Q: What surface of the target, a BrnT family toxin from the Telluria group, does this 91-residue minibinder cover?

Target sequence: MVITFDPKKDKLNQRKHGISLSAASAFDWDNAVIWTDQRYHYSELRECALGSIADRLYFLVFVDEHFAMRVISLREASRSEVKRYAFEKT

Starting binder: MEVTFQDLKDLIKKVGAEGFLKFLDSEEGDEYLKKLIKNYAKENGKELDDEDVEDYFKEFNDLIMIAKDFGPSANKLIEYFEEPLKGVVKQ

The predicted pose of the binder on its target:
């Protein structure tokens, strides 16, 4: 799976969240919880995922673009998202 | 300084969606957004501690990254922020 992202967004993600969007390449998809983002009625579908990078849980927003994943946002999971992940895995 | 949802709407209309999103890229924008979240909760009878504010702030930051991706009009950006703010007080 190819990871793509906007360099300007990557710089902003690093400032706001302390992590590069390129870290999505290490995301544990095998154990991820994935859903379509329904916080807004987007014209283009956006996917959300909770999964591990180096034993810490992360929240990822991306667009599936035919053989590529365009990464929009990557950050450590919030407390509620950690609880969601734990619940989904039981 | 208190920041209201009406202030947000007024600012977006004044500077445009792109201008507002660019403002939110800054440390000043971070402070603005945290105050907005906290004040919105308070106006609706909910006191958020600093940890709660930080959690909602994280969610709003990923929404900012998404908004920059689809490029909304001012009216759409106002609508876009309103629903997550309502989520702050639905618990």
């Amino acid at each position: 799976m190819v990871i793509t992202f906007d360099p300007k967004k990557d710089k902003l993600n690093q400032r706001k969240h302390g992590i590069s969007l390129s870290a999505a390449s290490a995301f544990d998809w095998d154990n991820a919880v994935i859903w379509t983002d329904q916080r807004y009625h987007y014209s283009e579908l956006r996917e959300c995922a909770l999964g591990s990078i180096a034993d810490r849980l992360y929240f990822l927003v991306f667009v599936d673009e035919h053989f590529a994943m365009r990464v929009i946002s990557l950050r450590e999971a919030s407390r509620s998202e950690v609880k969601r992940y734990a619940f989904e895995k039981t | 300084m208190e920041v209201t949802f009406q202030d947000l709407k007024d600012l977006i209309k004044k500077v445009g969606a792109e201008g507002f999103l660019k403002f939110l890229d800054s440390e000043e924008g971070d402070e603005y957004l945290k105050k907005l979240i906290k004040n919105y909760a308070k106006e609706n009878g909910k006191e958020l501690d600093d940890e709660d504010v930080e959690d909602y702030f994280k969610e709003f930051n990923d929404l900012i990254m998404i908004a920059k991706d689809f490029g909304p009009s001012a009216n759409k950006l106002i609508e876009y922020f309103e629903e997550p703010l309502k989520g702050v007080v639905k618990q």

A: It covers a largely basic face: the target helix bearing Lys9, Arg15 and Lys16, the strand from Arg70 to Arg75, the loop with Tyr40 and Tyr42, and a patch around Arg79. The binder's fourth helix supplies most contacts. All structures and effects on binding here are a prediction model's estimates, not measurements.

Q: How does the binder fare with Glu59→Lys + Leu63→Phe?

A: The mutant is inferior to the start by the score. Lys59 finds a hydrogen bond to the target's Ser80, and position 63 shifts from the target's Arg39 to Tyr40. The binder's Asp62 loses its salt bridge with Arg39, which may outweigh the gain.

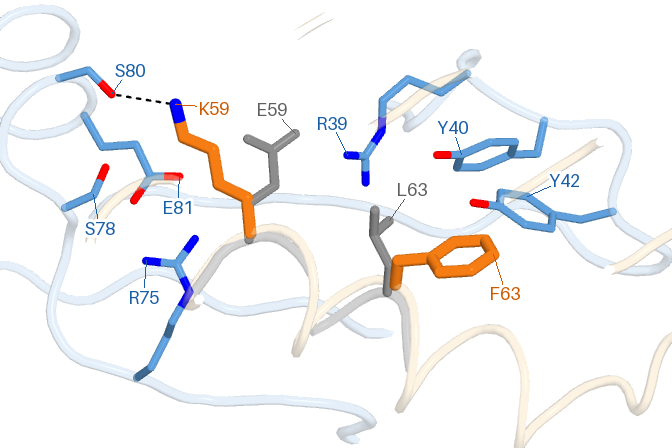
Glu59→Lys + Leu63→Phe near the target's Arg39, Tyr40 and Ser80, with old side chains gray, new ones orange and target residues blue. Dashes in these pictures mark polar contacts in a single prediction; only those that persist from model to model count as bonds in the text.

Q: What about Asp25→Ser + Phe70→Lys + Tyr80→Leu?

A: These swaps are predicted to be beneficial, and the mutant becomes the running best. Ser25 and Leu80 keep their predecessors' contacts. Phe70 lay against the target's Tyr40, Tyr42 and Arg46, whereas Lys70 makes a backbone hydrogen bond to Tyr42. The binder's Glu59 gains one to Tyr40. The loop may fit better, but no single swap can take the credit.

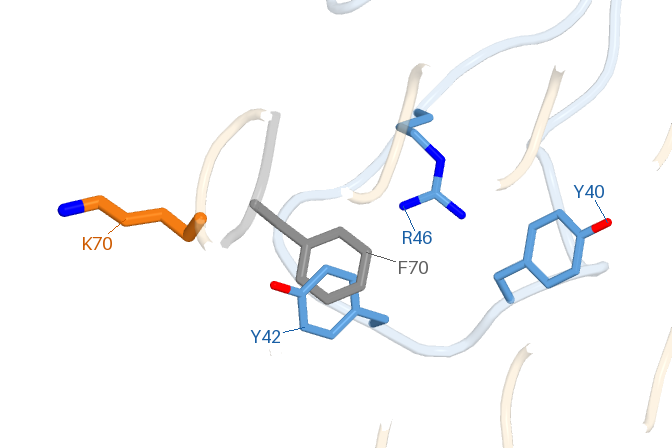
Phe70→Lys beside the target's Tyr40, Tyr42 and Arg46.

Q: And Glu27→Trp + Leu33→Tyr + Asp62→Arg + Ile66→Trp?

A: By the score, this is far inferior to the running best, and the model cannot place it reliably. The binder's positions 27 and 33 had little or no target contact, but Asp62 paired with the target's Arg39 and Arg75, and Ile66 nestled against Tyr40 and Arg46. Charge repulsion and crowding are both plausible.

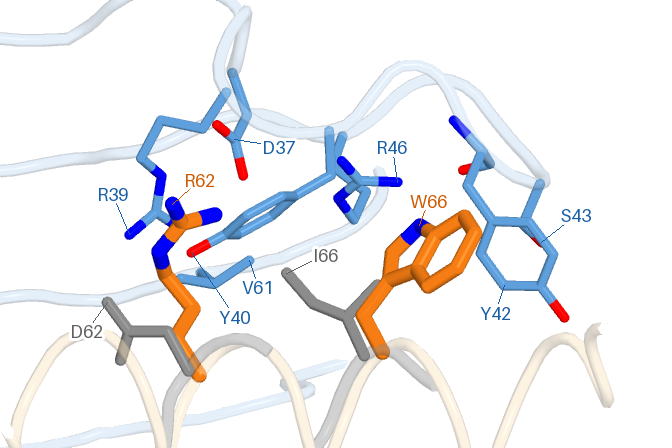
Ile66→Trp + Asp62→Arg, laid onto the earlier design's pose, near the target's Arg39, Tyr40 and Arg46.

Q: What does Phe57→Trp do?

A: It is predicted to be neutral, so it is not kept. Phenylalanine only grazed the target's Lys16, and the larger ring now rests against it, apparently to little effect.

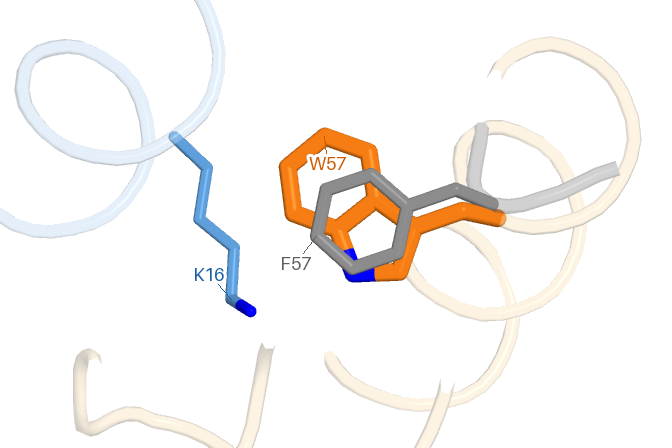
Phe57→Trp next to the target's Lys16.

Q: How about Ser26→Thr + Phe57→Trp + Lys68→Met + Asp69→Glu?

A: This mutant is superior by the score, and all four swaps carry forward. Thr26 keeps the backbone hydrogen bond to the target's Arg15, and Trp57 only brushes Lys16. Met68 replaces a charged neighbor of the target's Leu12 with a nonpolar one. Glu69 retains the salt bridges to the target's Lys9 and Arg70 while also reaching Ile72. Those last two changes could explain the gain, though neither is isolated.

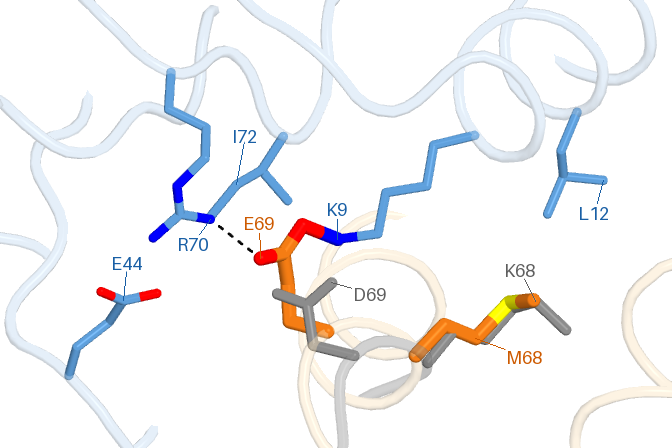
Asp69→Glu + Lys68→Met with the target's Lys9, Leu12, Arg70 and Ile72.

Q: What happens with Lys70→Glu?

A: The score is essentially unchanged, and lysine stays. Glu70 trades the backbone bond to the target's Tyr42 for a hydrogen bond to Ser43 and a salt bridge with Arg46. Meanwhile, the binder's Met65 and Pro72 each lose some packing, so gains and losses may cancel.

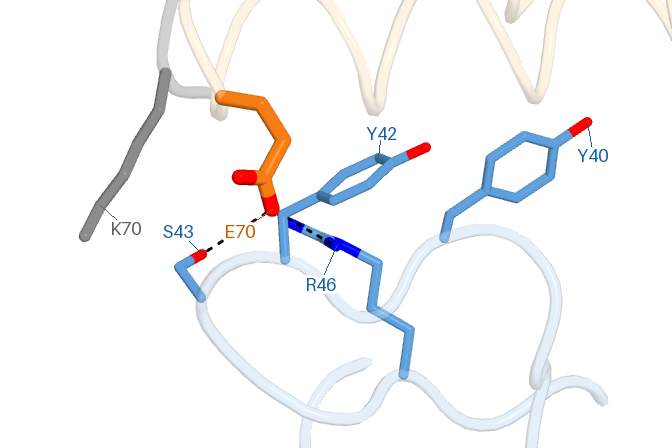
Lys70→Glu near the target's Tyr42, Ser43 and Arg46.

Q: And Asp55→Glu + Pro72→Leu?

A: The prediction is strongly deleterious. Glu55 still pairs with the target's Arg79, adding a bond to its backbone, and Leu72 touches Tyr42 as proline did. However, the binder's Glu51 loses its salt bridge to Arg79, Glu59 its bond to Tyr40, and Met65 its contact with Lys9. The longer acid or the altered loop may shift the binder, though these contacts hardly account for so large a drop.

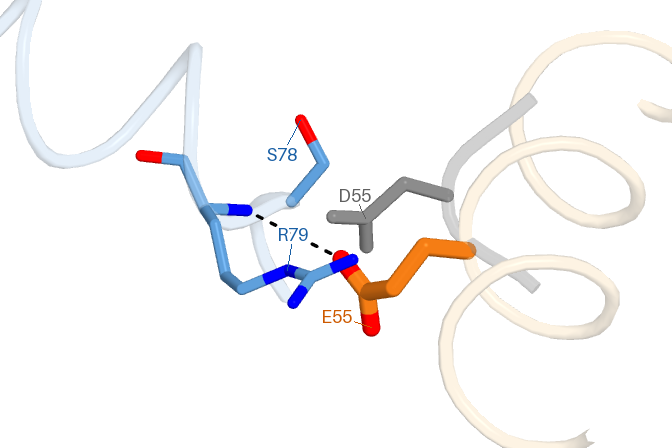
Asp55→Glu beside the target's Ser78 and Arg79.

Q: What comes of Asn61→Asp + Ile66→Trp + Lys76→Met + Pro84→Tyr?

A: This mutant is far inferior by the score. Asp61 turns a hydrogen bond with the target's Lys16 into a salt bridge, but Trp66 leaves Tyr40 for Tyr42 and Ile72. Met76 loses hold of Tyr42, and Tyr84 scarcely reaches Tyr40, where proline had rested. A loosened grip on the target's tyrosine loop is one possible cause.

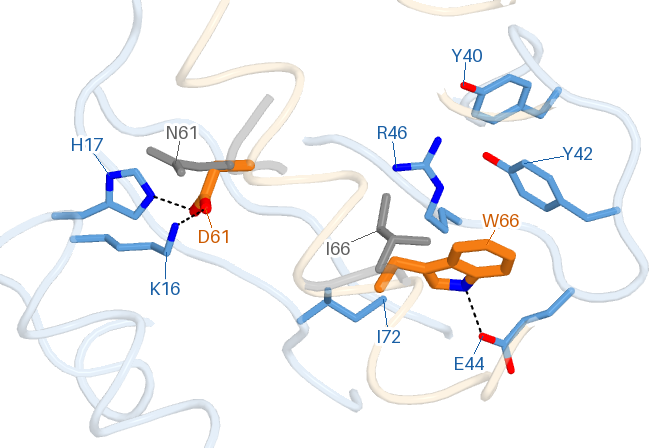
Ile66→Trp + Asn61→Asp among the target's Lys16, His17, Tyr40, Tyr42 and Ile72.

Q: How does Asp30→Ala + Lys58→Arg + Glu69→Arg compare?

A: It is predicted to be highly deleterious, with no dependable binding arrangement. Asp30 had paired with the target's Arg15 and Lys16, and Glu69 with Lys9 and Arg70. Removing one acid and reversing the other's charge probably matters more than the conservative swap at 58, which lay against the target's Arg75 and Ser78.

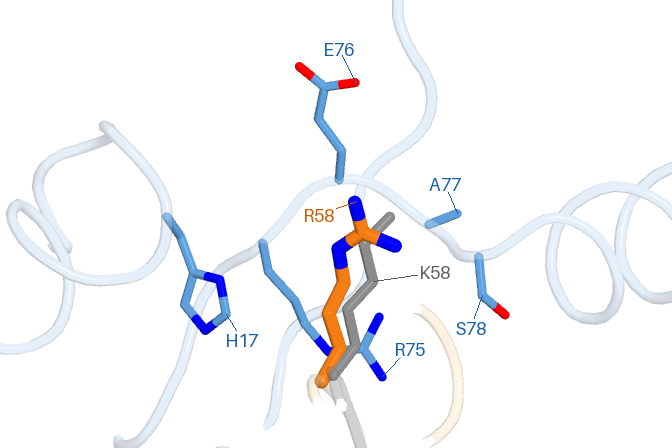
Lys58→Arg, laid onto the earlier design's pose, near the target's Arg75, Ala77 and Ser78.

Q: What about Met65→Tyr?

A: That swap alone leaves the binder far inferior by the score. Methionine sat among the target's Lys9, Leu12, Asn13, Ile72 and Ser73. Tyrosine keeps most of that packing and hydrogen-bonds to Asn13, but the backbone bond to Lys9 goes, as do the binder's contacts from Ser25 to Leu12 and from Asp62 to Ser73. The rigid ring probably fits less well than a flexible chain.

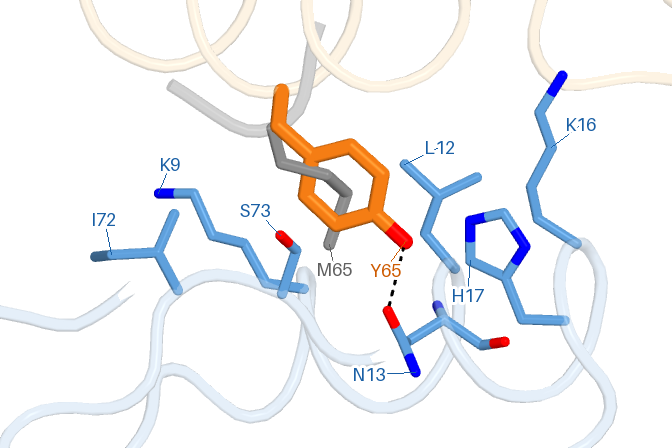
Met65→Tyr among the target's Lys9, Leu12, Asn13, Ile72 and Ser73.

Q: And Glu51→Ala + Pro72→Asp?

A: Together they are predicted to be neutral, and neither is kept. Ala51 gives up the salt bridge and backbone bond to the target's Arg79, while Asp72 adds a hydrogen bond to Tyr42. Either the changes offset each other or neither matters much.

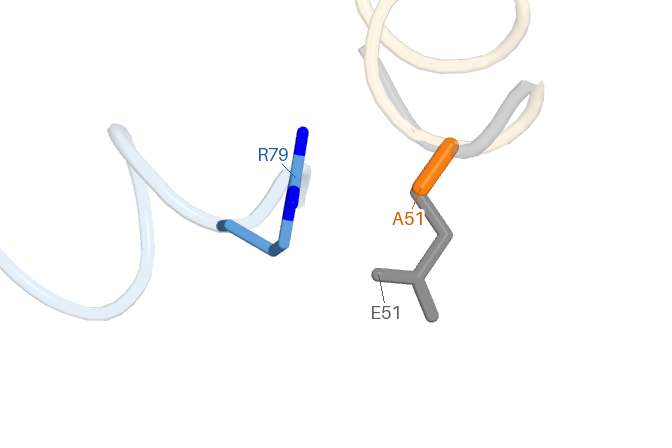
Glu51→Ala next to the target's Arg79.

Q: What does Gly71→Ile do?

A: It is predicted to be beneficial and joins the running best. Both residues only skim the target's Tyr42, and the binder's Met68 loses contact with Leu12, so the contacts do not explain the gain. Replacing glycine might stiffen the binder's loop.

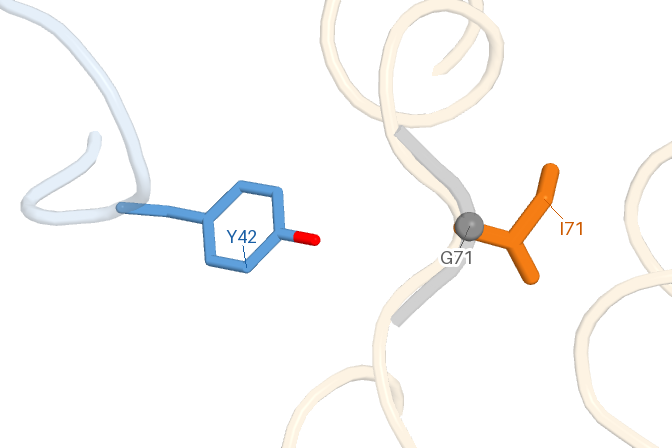
Gly71→Ile near the target's Tyr42.

Q: How about Glu59→Pro + Asn61→Ser?

A: The score marks this mutant as inferior. Pro59 loses the backbone bond to the target's Tyr40, and proline can distort a helix. The shorter Ser61 hydrogen-bonds to the target's His17 but gives up asparagine's bond and packing with Lys16. Either swap could be responsible.

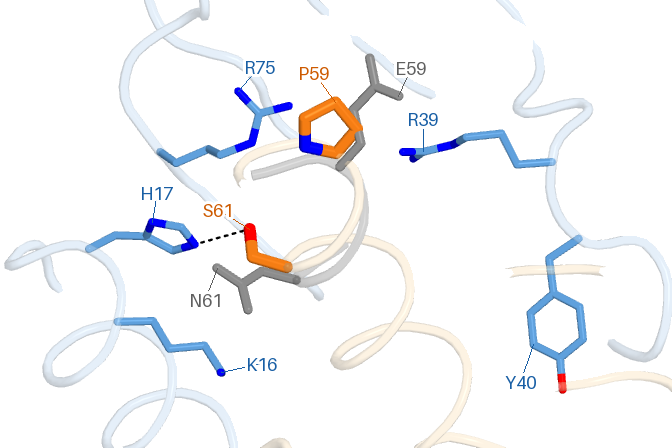
Asn61→Ser + Glu59→Pro with the target's Lys16, His17, Arg39 and Tyr40.

Q: What happens with Asp55→Thr?

A: A deleterious effect is predicted. Threonine loses the salt bridge with the target's Arg79 and most contact with Ser78, which the binder's Lys58 also leaves. Since the mutant containing Glu55 also fell, this spot may need aspartate's length as well as its charge.

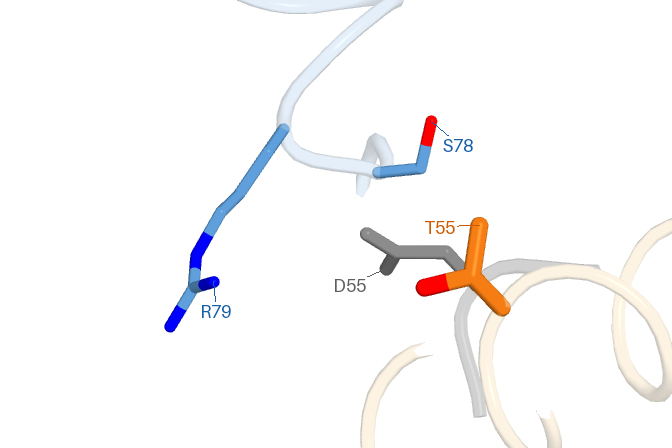
Asp55→Thr beside the target's Ser78 and Arg79.

Q: And Glu59→Gly + Glu83→Gln?

A: The mutant is level with the running best by the score, so it is set aside. Gly59 keeps the backbone bond to the target's Tyr40, which needs no side chain. Gln83 just reaches the target's Arg39, where glutamate had no stable contact.

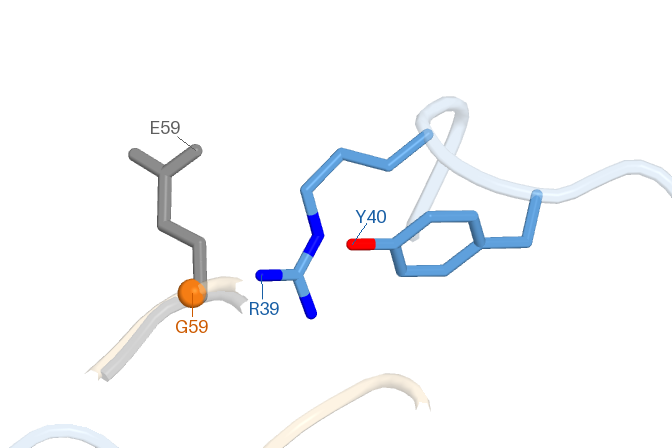
Glu59→Gly near the target's Arg39 and Tyr40.

Q: What about Asn39→Gln + Glu83→Gln?

A: This pair is superior by the score and is kept. The binder's position 39 stays clear of the target, while Gln83 now settles against the target's Arg39 and Tyr40. The binder's Glu59 exchanges its bond to Tyr40 for a salt bridge with Arg39. Gln83 brought no net gain alongside Gly59, so the benefit may depend on keeping Glu59, or on the swap at 39.

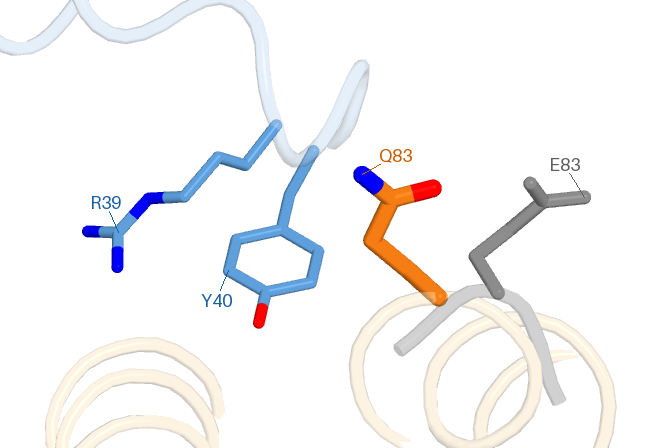
Glu83→Gln beside the target's Arg39 and Tyr40.

Q: Which design comes out best overall?

A: That last mutant is far superior to the start by the score, and its interface is predicted with confidence. It carries Asp25→Ser + Ser26→Thr + Asn39→Gln + Phe57→Trp + Lys68→Met + Asp69→Glu + Phe70→Lys + Gly71→Ile + Tyr80→Leu + Glu83→Gln.

Final binder: MEVTFQDLKDLIKKVGAEGFLKFLSTEEGDEYLKKLIKQYAKENGKELDDEDVEDYWKEFNDLIMIAMEKIPSANKLIELFEQPLKGVVKQ

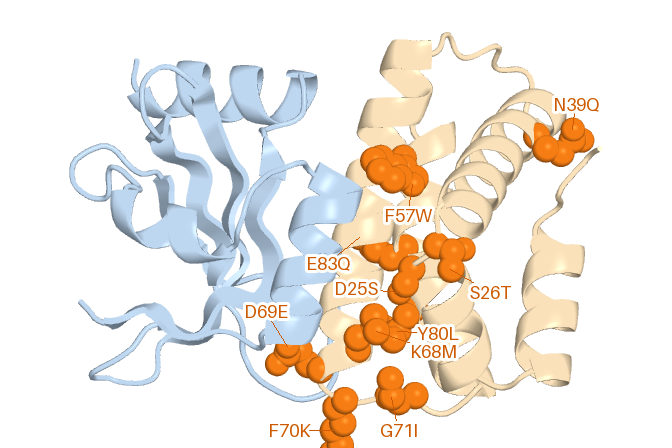
The whole final complex, with the target pale blue, the binder pale orange and side chains that differ from the start as orange spheres.

Q: So what does this target want from a binder?

A: The predictions favor acids facing its basic residues: the binder's Asp30 against Arg15 and Lys16, Asp55 against Arg79, Asp62 against Arg39 and Arg75, and Glu69 against Lys9 and Arg70. Only Asp55 has support from a single swap, and the binder's Glu51 seems more dispensable.

Between those charges, they favor the binder's flexible Met65 near the target's Leu12 and Ile72, compact Ile66 against Tyr40 and Arg46, and polar Asn61 at Lys16. The binder's Pro72, Lys76, Leu80, Gln83 and Pro84 cover the target's tyrosine loop. Binder position 70 accepts either charge, and 71 does better with isoleucine than glycine.

They argue against tyrosine at binder position 65 and threonine at 55. Less directly, since other swaps came along, they disfavor tryptophan at 66, arginine at 62 or 69, and lysine or proline at 59. Added bulk or a new hydrogen bond is no guarantee of better predicted binding when established contacts slip away.